User: The target is flagellar protein FliS from Actinomycetes, with this sequence: MSADPRARYLHQRVMTATPGQRVVMLYDRLALDLTRADDALADTVSDVYSAGQHVDHAMQIVAELAGSLRHERGGPADNLASIYYYLLGELTAVRGGATARLAGARDIVGTLRDAWSTAVTSTMAPAAAGAWVG

The starting binder is a nanobody, numbered sequentially rather than by an antibody scheme: QVQLVESGGGLVQAGGSLRLSCAASGIIVRLTFMAWYRQDPGKQRALVARIYPGNITNYDDSVKGRFTISRDNAKNTVHLQMNSLKPEDTAVYYCNAEDFVLLEDYWGQGTQVTVSS

Computed backbone of the complex, before any changes:
């Protein structure tokens, strides 16, 4: 049995992330998976298998995000779930050879990531009523 | 404080066009689910069109091909281009913004659209 202090510290950091920080971390990894898939597809023919593995992992993350939603029918969670199901369909199409759809999926993921990152940052900042501009 | 201000409603002849606009403050339109709803007297508000991140759109079947939702991220506005208007399109139209992180939504005050025969 090994008691590596660095491994214990890193594990403790992950386990103490707030729910919002964990969602941002999932979006970070999802975005990385799709970037790696895009990079693999930009190489010569040898990386189609690698791209597929990255897309599969991305699909697992999207499924985890969808499964973590607390659904109240007719609310914002339903619309977010619809986006997650749309993403799964697009990534399934990419797995099936429709690789042009990867760019759109990456754009959606990036925008959702921006929204979560903005929200996490805002809840950590002092409240500044009425100061926001678009 | 989130504010949504609709404009562009009015009276128009059947077959005509209107462009509704929704100016948003206190939220970032690019990062938000934006929508237009309509309300008929005595009924609940019903979805007309929604725009998601990545420009994914969803339309009620009755308006497909006639209405187009879009957004201008630089101006933080959302639009509904309403073409080939019918008397049945007469309603109060509301802008809606959904914060999918906080699971909250916001509504404008509505703008009247009246389509005469």
């Amino acid at each position: 049995m090994s008691a590596d202090p660095r491994a214990r510290y890193l594990h403790q950091r992950v386990m103490t992330a707030t729910p919002g920080q964990r969602v941002v971390m999932l979006y970070d990894r999802l975005a990385l998976d799709l970037t790696r898939a895009d990079d693999a597809l930009a190489d010569t023919v040898s990386d189609v298998y690698s791209a597929g593995q990255h897309v599969d992992h991305a699909m697992q993350i999207v499924a985890e995000l969808a499964g973590s939603l607390r659904h109240e029918r007719g609310g914002p969670a339903d619309n977010l779930a619809s986006i997650y199901y749309y993403l799964l369909g697009e990534l399934t199409a990419v797995r099936g050879g429709a690789t042009a759809r990867l760019a759109g999926a990456r754009d959606i993921v990036g925008t959702l990531r921006d929204a979560w990152s903005t929200a996490v940052t805002s809840t950590m900042a002092p409240a500044a009523a009425g100061a926001w501009v678009g | 404080q989130v504010q949504l201000v609709e404009s562009g409603g009015g009276l128009v002849q059947a077959g005509g066009s209107l462009r509704l606009s929704c100016a948003a403050s206190g939220i970032i339109v690019r990062l938000t689910f934006m929508a237009w709803y309509r309300q008929d007297p005595g009924k609940q508000r019903a979805l007309v069109a929604r725009i998601y991140p990545g420009n994914i759109t969803n339309y009620d079947d009755s308006v497909k091909g006639r209405f187009t939702i879009s957004r201008d991220n630089a101006k933080n506005t959302v639009h509904l281009q309403m073409n080939s208007l019918k008397p049945e399109d007469t309603a109060v139209y509301y802008c809606n913004a959904e914060d999918f992180v906080l699971l909250e939504d916001y509504w404008g005050q509505g703008t009247q659209v009246t389509v005469s025969s």

Model: All structures and binding effects discussed here are computed predictions, not measurements.

User: What does G54S do to binding?

Model: It is predicted to weaken binding. The binder's Gly54, in CDR2, only grazes Asp107 and Ile108 of FliS, and with serine there the nanobody has no reliable placement. The loop may need glycine's backbone freedom, or there may be too little room for a side chain.

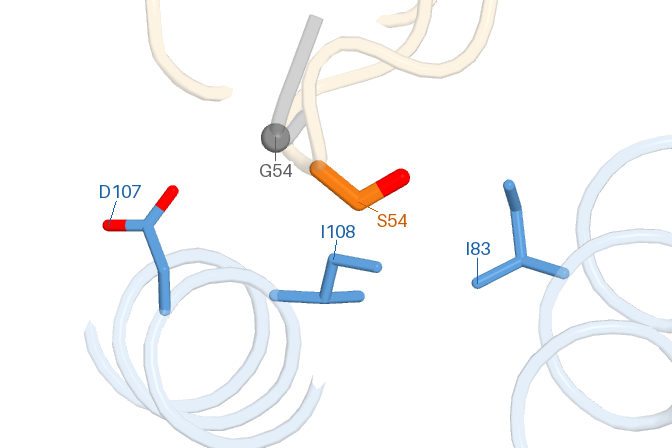
G54S is overlaid on the earlier design's pose, with the old residue in gray, the new side chain in orange, and target residues Ile83, Asp107 and Ile108 in blue. Each close-up shows one of several predicted models, with close polar atoms joined by dashes; only those that persist from model to model count as bonds in the text.

User: What happens to affinity when I27M+V101I is introduced?

Model: Predicted affinity falls. Ile27 in CDR1 has no stable contact with the target, while Val101 in CDR3 rests against Trp116 and Ala119 of FliS. The new design cannot be placed with confidence. Isoleucine may crowd that helical surface, but the two swaps arrive together, so neither can be blamed alone.

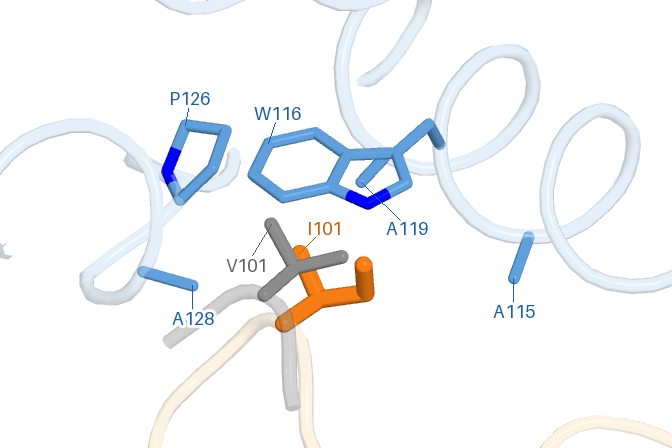
V101I is shown with target residues Ala115, Trp116, Ala119, Pro126 and Ala128.

User: What is the expected effect of R50K on binding?

Model: It is expected to diminish binding, so the starting design remains the baseline. Arg50 in CDR2 lies against the target's Asn79, and the lysine version has no dependable pose. Since the positive charge is kept, arginine's longer reach or flat guanidinium group may be what matters.

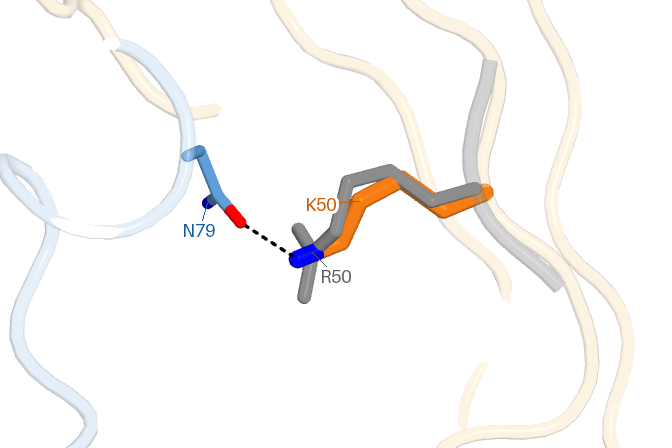
R50K is shown beside target residue Asn79.

User: What does L102R do to binding?

Model: It is predicted to strengthen binding greatly, and this design becomes the baseline. Neither leucine nor arginine at this CDR3 position holds a steady contact with FliS, and the binder's Phe100 even loses its contact with the target's Trp116. The contacts do not explain the gain. One possibility is that an exposed loop position suits a charged side chain better than a greasy one.

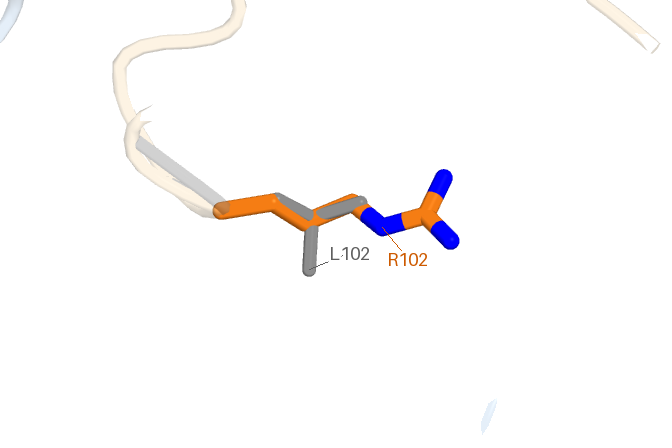
L102R is shown with no target residue near enough to draw.

User: What happens to affinity with Y52R+L103V?

Model: Modelled affinity falls sharply. In the baseline, Tyr52 in CDR2 hydrogen-bonds to the target's Asn79 and presses against both it and Ile83, while Leu103 in CDR3 covers the target's Pro76 and Ala77. After the swaps, no trustworthy pose emerges. Putting a charge in place of an aromatic ring and shortening a hydrophobic side chain could both hurt, and this design does not separate them.

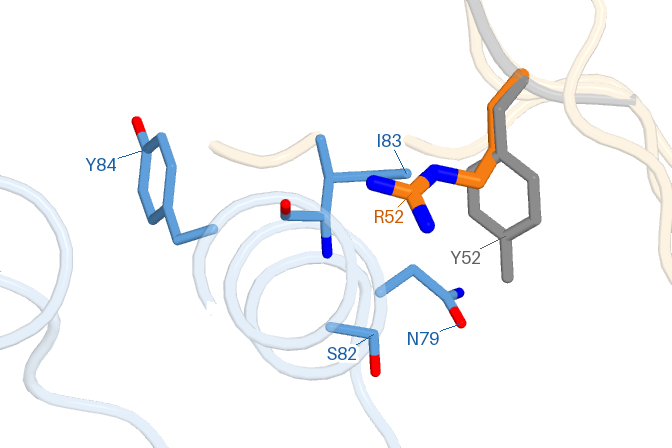
Y52R is overlaid on the earlier design's pose, with target residues Asn79, Ser82, Ile83 and Tyr84.

User: What effect should I expect from D105E?

Model: It is expected to enhance binding, and it joins L102R in the baseline. This CDR3 position has no lasting target contact before or after, so the contacts leave the improvement unexplained. Glutamate keeps the negative charge and carries it one carbon farther out, which might suit the loop's own shape.

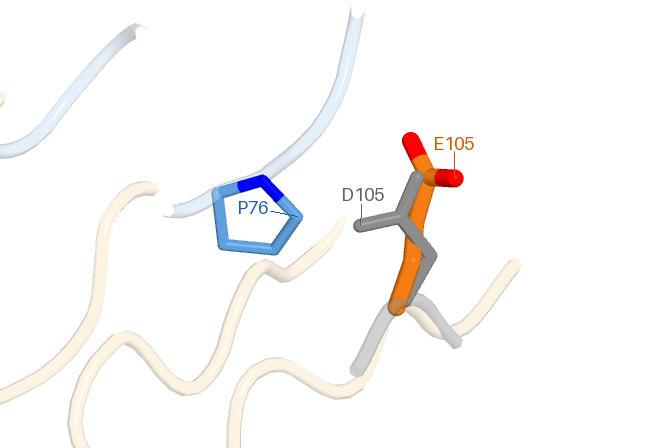
D105E is shown with target residue Pro76.

User: What does V101P do to binding?

Model: It weakens binding in the prediction, so valine stays. Proline meets the same FliS residues as valine, namely Ala115, Trp116 and Ala119. The binder's Arg102 even gains a contact with the target's Ala119 and a hydrogen bond to its Ser122. The cost may instead lie in the CDR3 backbone, which proline constrains and deprives of an amide hydrogen.

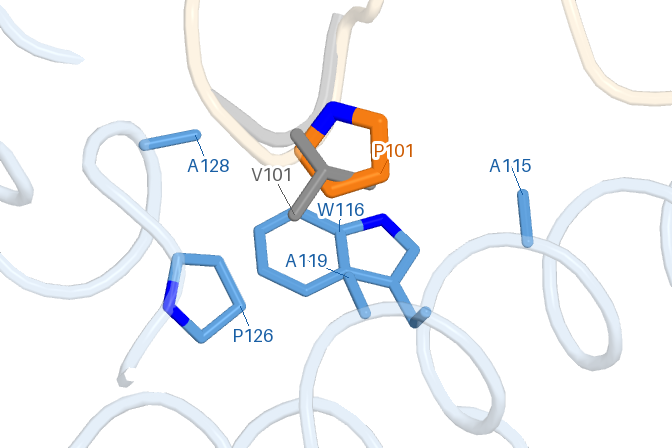
V101P is shown with target residues Ala115, Trp116, Ala119, Pro126 and Ala128.

User: What happens to affinity when R30L is introduced?

Model: Predicted affinity drops steeply. Arg30 in CDR1 forms a salt bridge with Asp114 on a FliS helix. Leucine has no charge to offer that carboxylate, and the design no longer settles into a credible pose, which suggests that the bridge is an anchor.

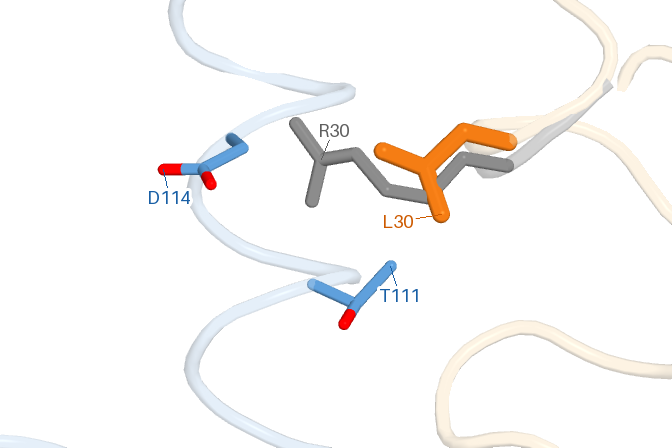
R30L is shown with target residues Thr111 and Asp114.

User: In short, what is the expected effect of R30M+D99E?

Model: It is expected to diminish binding greatly, and the placement becomes uncertain. Methionine is long and flexible but cannot replace the salt bridge from the binder's Arg30 to the target's Asp114. That fits the leucine result, although changing Asp99 in CDR3, which only brushes the target's Pro76, may also contribute.

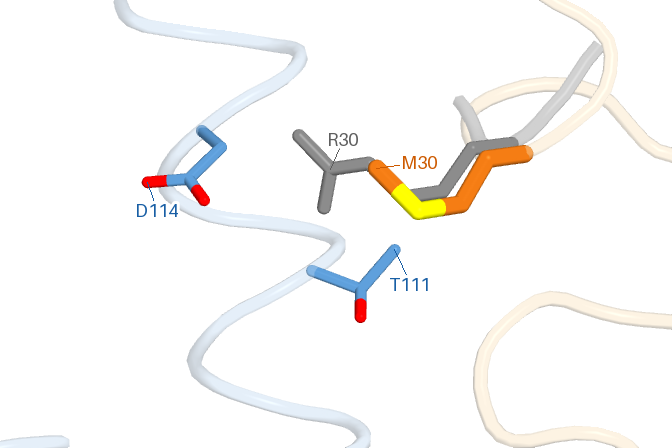
R30M is shown with target residues Thr111 and Asp114.

User: What does D99T do to binding?

Model: It is predicted to weaken binding severely, leaving no reliable pose. The faint contact between the binder's Asp99 and the target's Pro76 does not account for so large a loss. Aspartate may help hold CDR3 in shape, a job that neutral, branched threonine could do poorly.

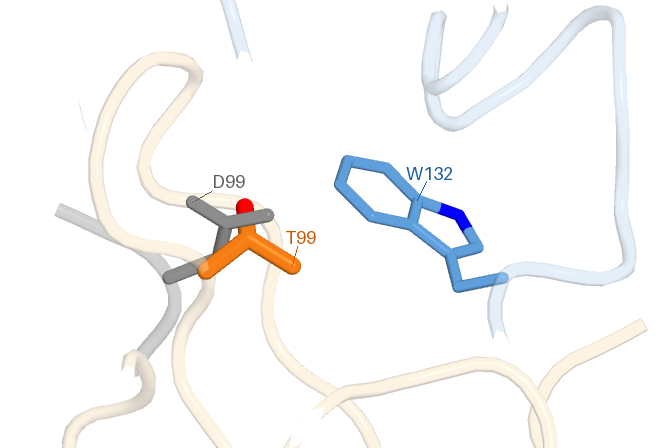
D99T is shown with target residue Trp132.

User: What happens to affinity with E98V?

Model: Computed affinity holds about steady, and the baseline keeps Glu98. At this CDR3 position, valine preserves the contact with the target's Pro76 but gives up the hydrogen bond to its Asn79. Elsewhere in the binder, Arg50 picks up a hydrogen bond to that asparagine, Pro53 gains contacts with Ile83 and Ile108 of FliS, and Phe100 loses the target's Leu80. These changes may roughly cancel.

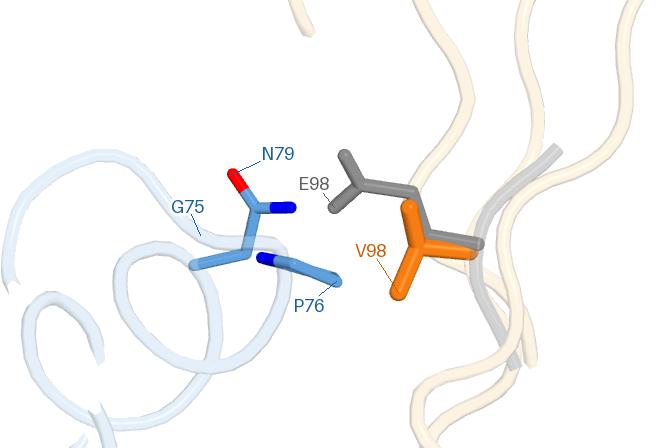
E98V is shown with target residues Gly75, Pro76 and Asn79.

User: What is the expected effect of L103V on its own?

Model: It is expected to diminish binding. The binder's Leu103 spans Pro76 and Ala77 of FliS, whereas the shorter valine reaches only Pro76, so reduced hydrophobic coverage is a likely cause. The loss is milder than with Y52R+L103V, which suggests that Y52R does harm of its own, though the baselines differ.

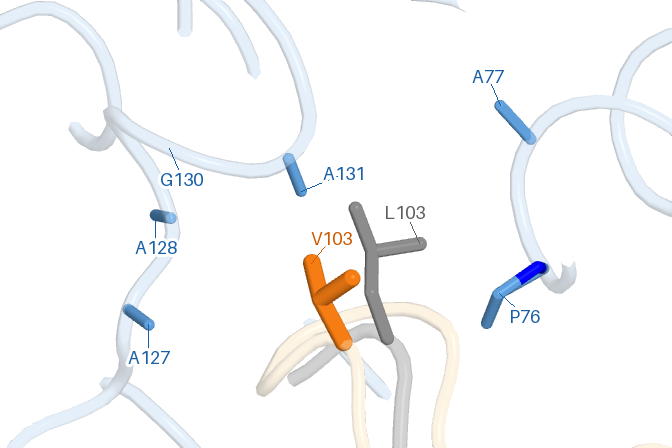
L103V is shown with target residues including Pro76, Ala77, Ala127 and Ala128.

User: What does R102L do to binding?

Model: It is predicted to weaken binding, so arginine stays. In the current baseline, the binder's Arg102 skims Met124 and Ala128 of FliS, while the restored leucine just grazes the target's Arg73. Such marginal contacts explain little, but the preference for arginine holds with either aspartate or glutamate at binder position 105.

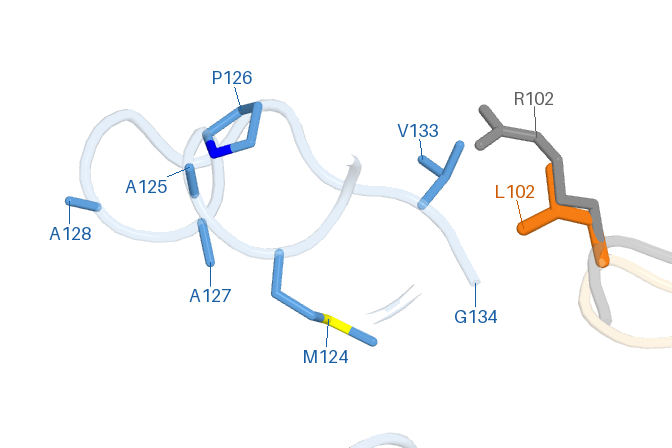
R102L is shown with target residues Met124 through Ala128, Val133 and Gly134.

User: What happens to affinity when P53I+E98Q is introduced?

Model: Predicted affinity rises, and both swaps enter the baseline. In CDR2, Ile53 keeps proline's contacts with the target's Thr111 and Leu112 and also reaches its Ile108, which the binder's Ile56 lets go. In CDR3, Gln98 sheds the negative charge but still rests on the target's Pro76 and hydrogen-bonds to its Asn79. A fuller hydrophobic fit at position 53 is plausible, but neither swap is tested alone.

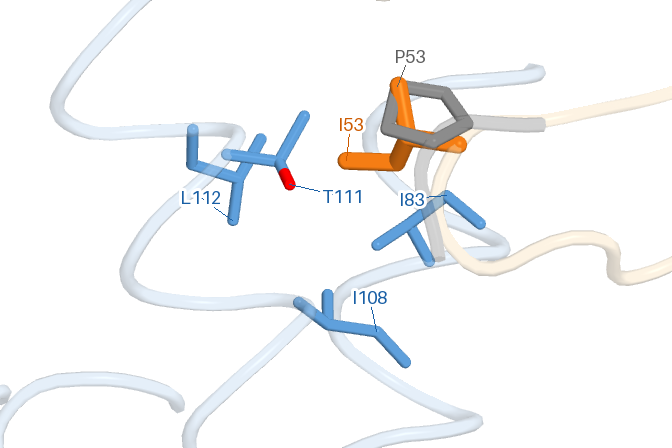
P53I is shown with target residues Ile83, Ile108, Thr111 and Leu112.

User: What effect should I expect from Q98N?

Model: It is expected to diminish binding greatly. Asparagine, one carbon shorter, still touches the target's Pro76 but loses the hydrogen bond to its Asn79, while the binder's Phe100 regains the target's Trp116. The missing bond cannot be the whole story, because valine also lacks it and is tolerated in an earlier baseline. Perhaps an unpaired polar amide costs more here than a nonpolar group, especially with no replacement bond from the binder's Arg50.

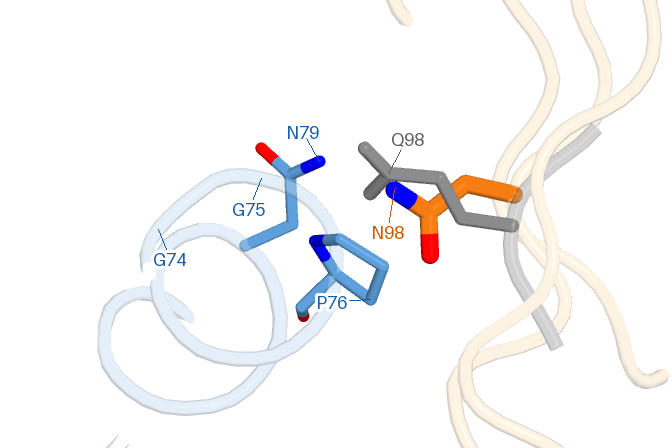
Q98N is shown with target residues Gly74, Gly75, Pro76 and Asn79.

User: What does D99Y+F100L do to binding?

Model: It is predicted to weaken binding substantially, and no convincing pose remains. In the baseline's CDR3, Phe100 nestles against Leu80, Leu112 and Ala115 of FliS, while Asp99 lightly meets the target's Pro76. Leucine may underfill that hydrophobic patch, but the other designs lacking Asp99 also fare badly, so the loss cannot be assigned to F100L alone.

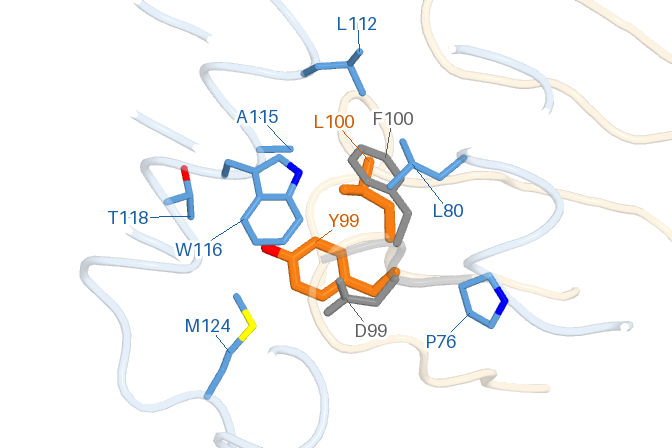
D99Y+F100L is shown with target residues including Pro76, Leu80, Leu112, Ala115 and Trp116.

User: Which design comes out best overall?

Model: The one carrying P53I+E98Q+L102R+D105E, which is predicted to bind far better than the start and has a confidently modelled interface. Its sequence is: QVQLVESGGGLVQAGGSLRLSCAASGIIVRLTFMAWYRQDPGKQRALVARIYIGNITNYDDSVKGRFTISRDNAKNTVHLQMNSLKPEDTAVYYCNAQDFVRLEEYWGQGTQVTVSS

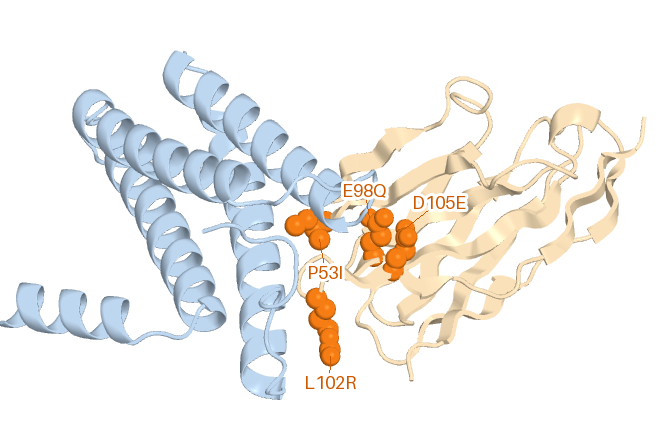
The whole final complex shows the target in pale blue, the binder in pale orange, and the side chains that differ from the start as orange spheres.

User: What does this target want from a binder?

Model: The predictions favor hydrophobic coverage of the FliS helices, supported by polar contacts. The binder's Arg30 supplies a positive charge for the target's Asp114. Around the target's Asn79, the favored binder has aromatic Phe33 and Tyr52, arginine rather than lysine at 50, and a side chain at 98 long enough to hydrogen-bond, though valine is tolerated there.

For hydrophobic coverage, the binder's Ile53 meets Ile108, Thr111 and Leu112 of FliS, and its Phe100 meets the target's Leu80, Leu112 and Ala115. Its Val101 sits by the target's Trp116, and its Leu103 spans the target's Pro76 and Ala77.

The predictions also favor Gly54, Asp99, Arg102 and Glu105 in the binder, although these touch the target lightly or not at all. They argue against removing the charge at 30, placing a short amide at 98, replacing Asp99, putting proline at 101 or shortening Leu103.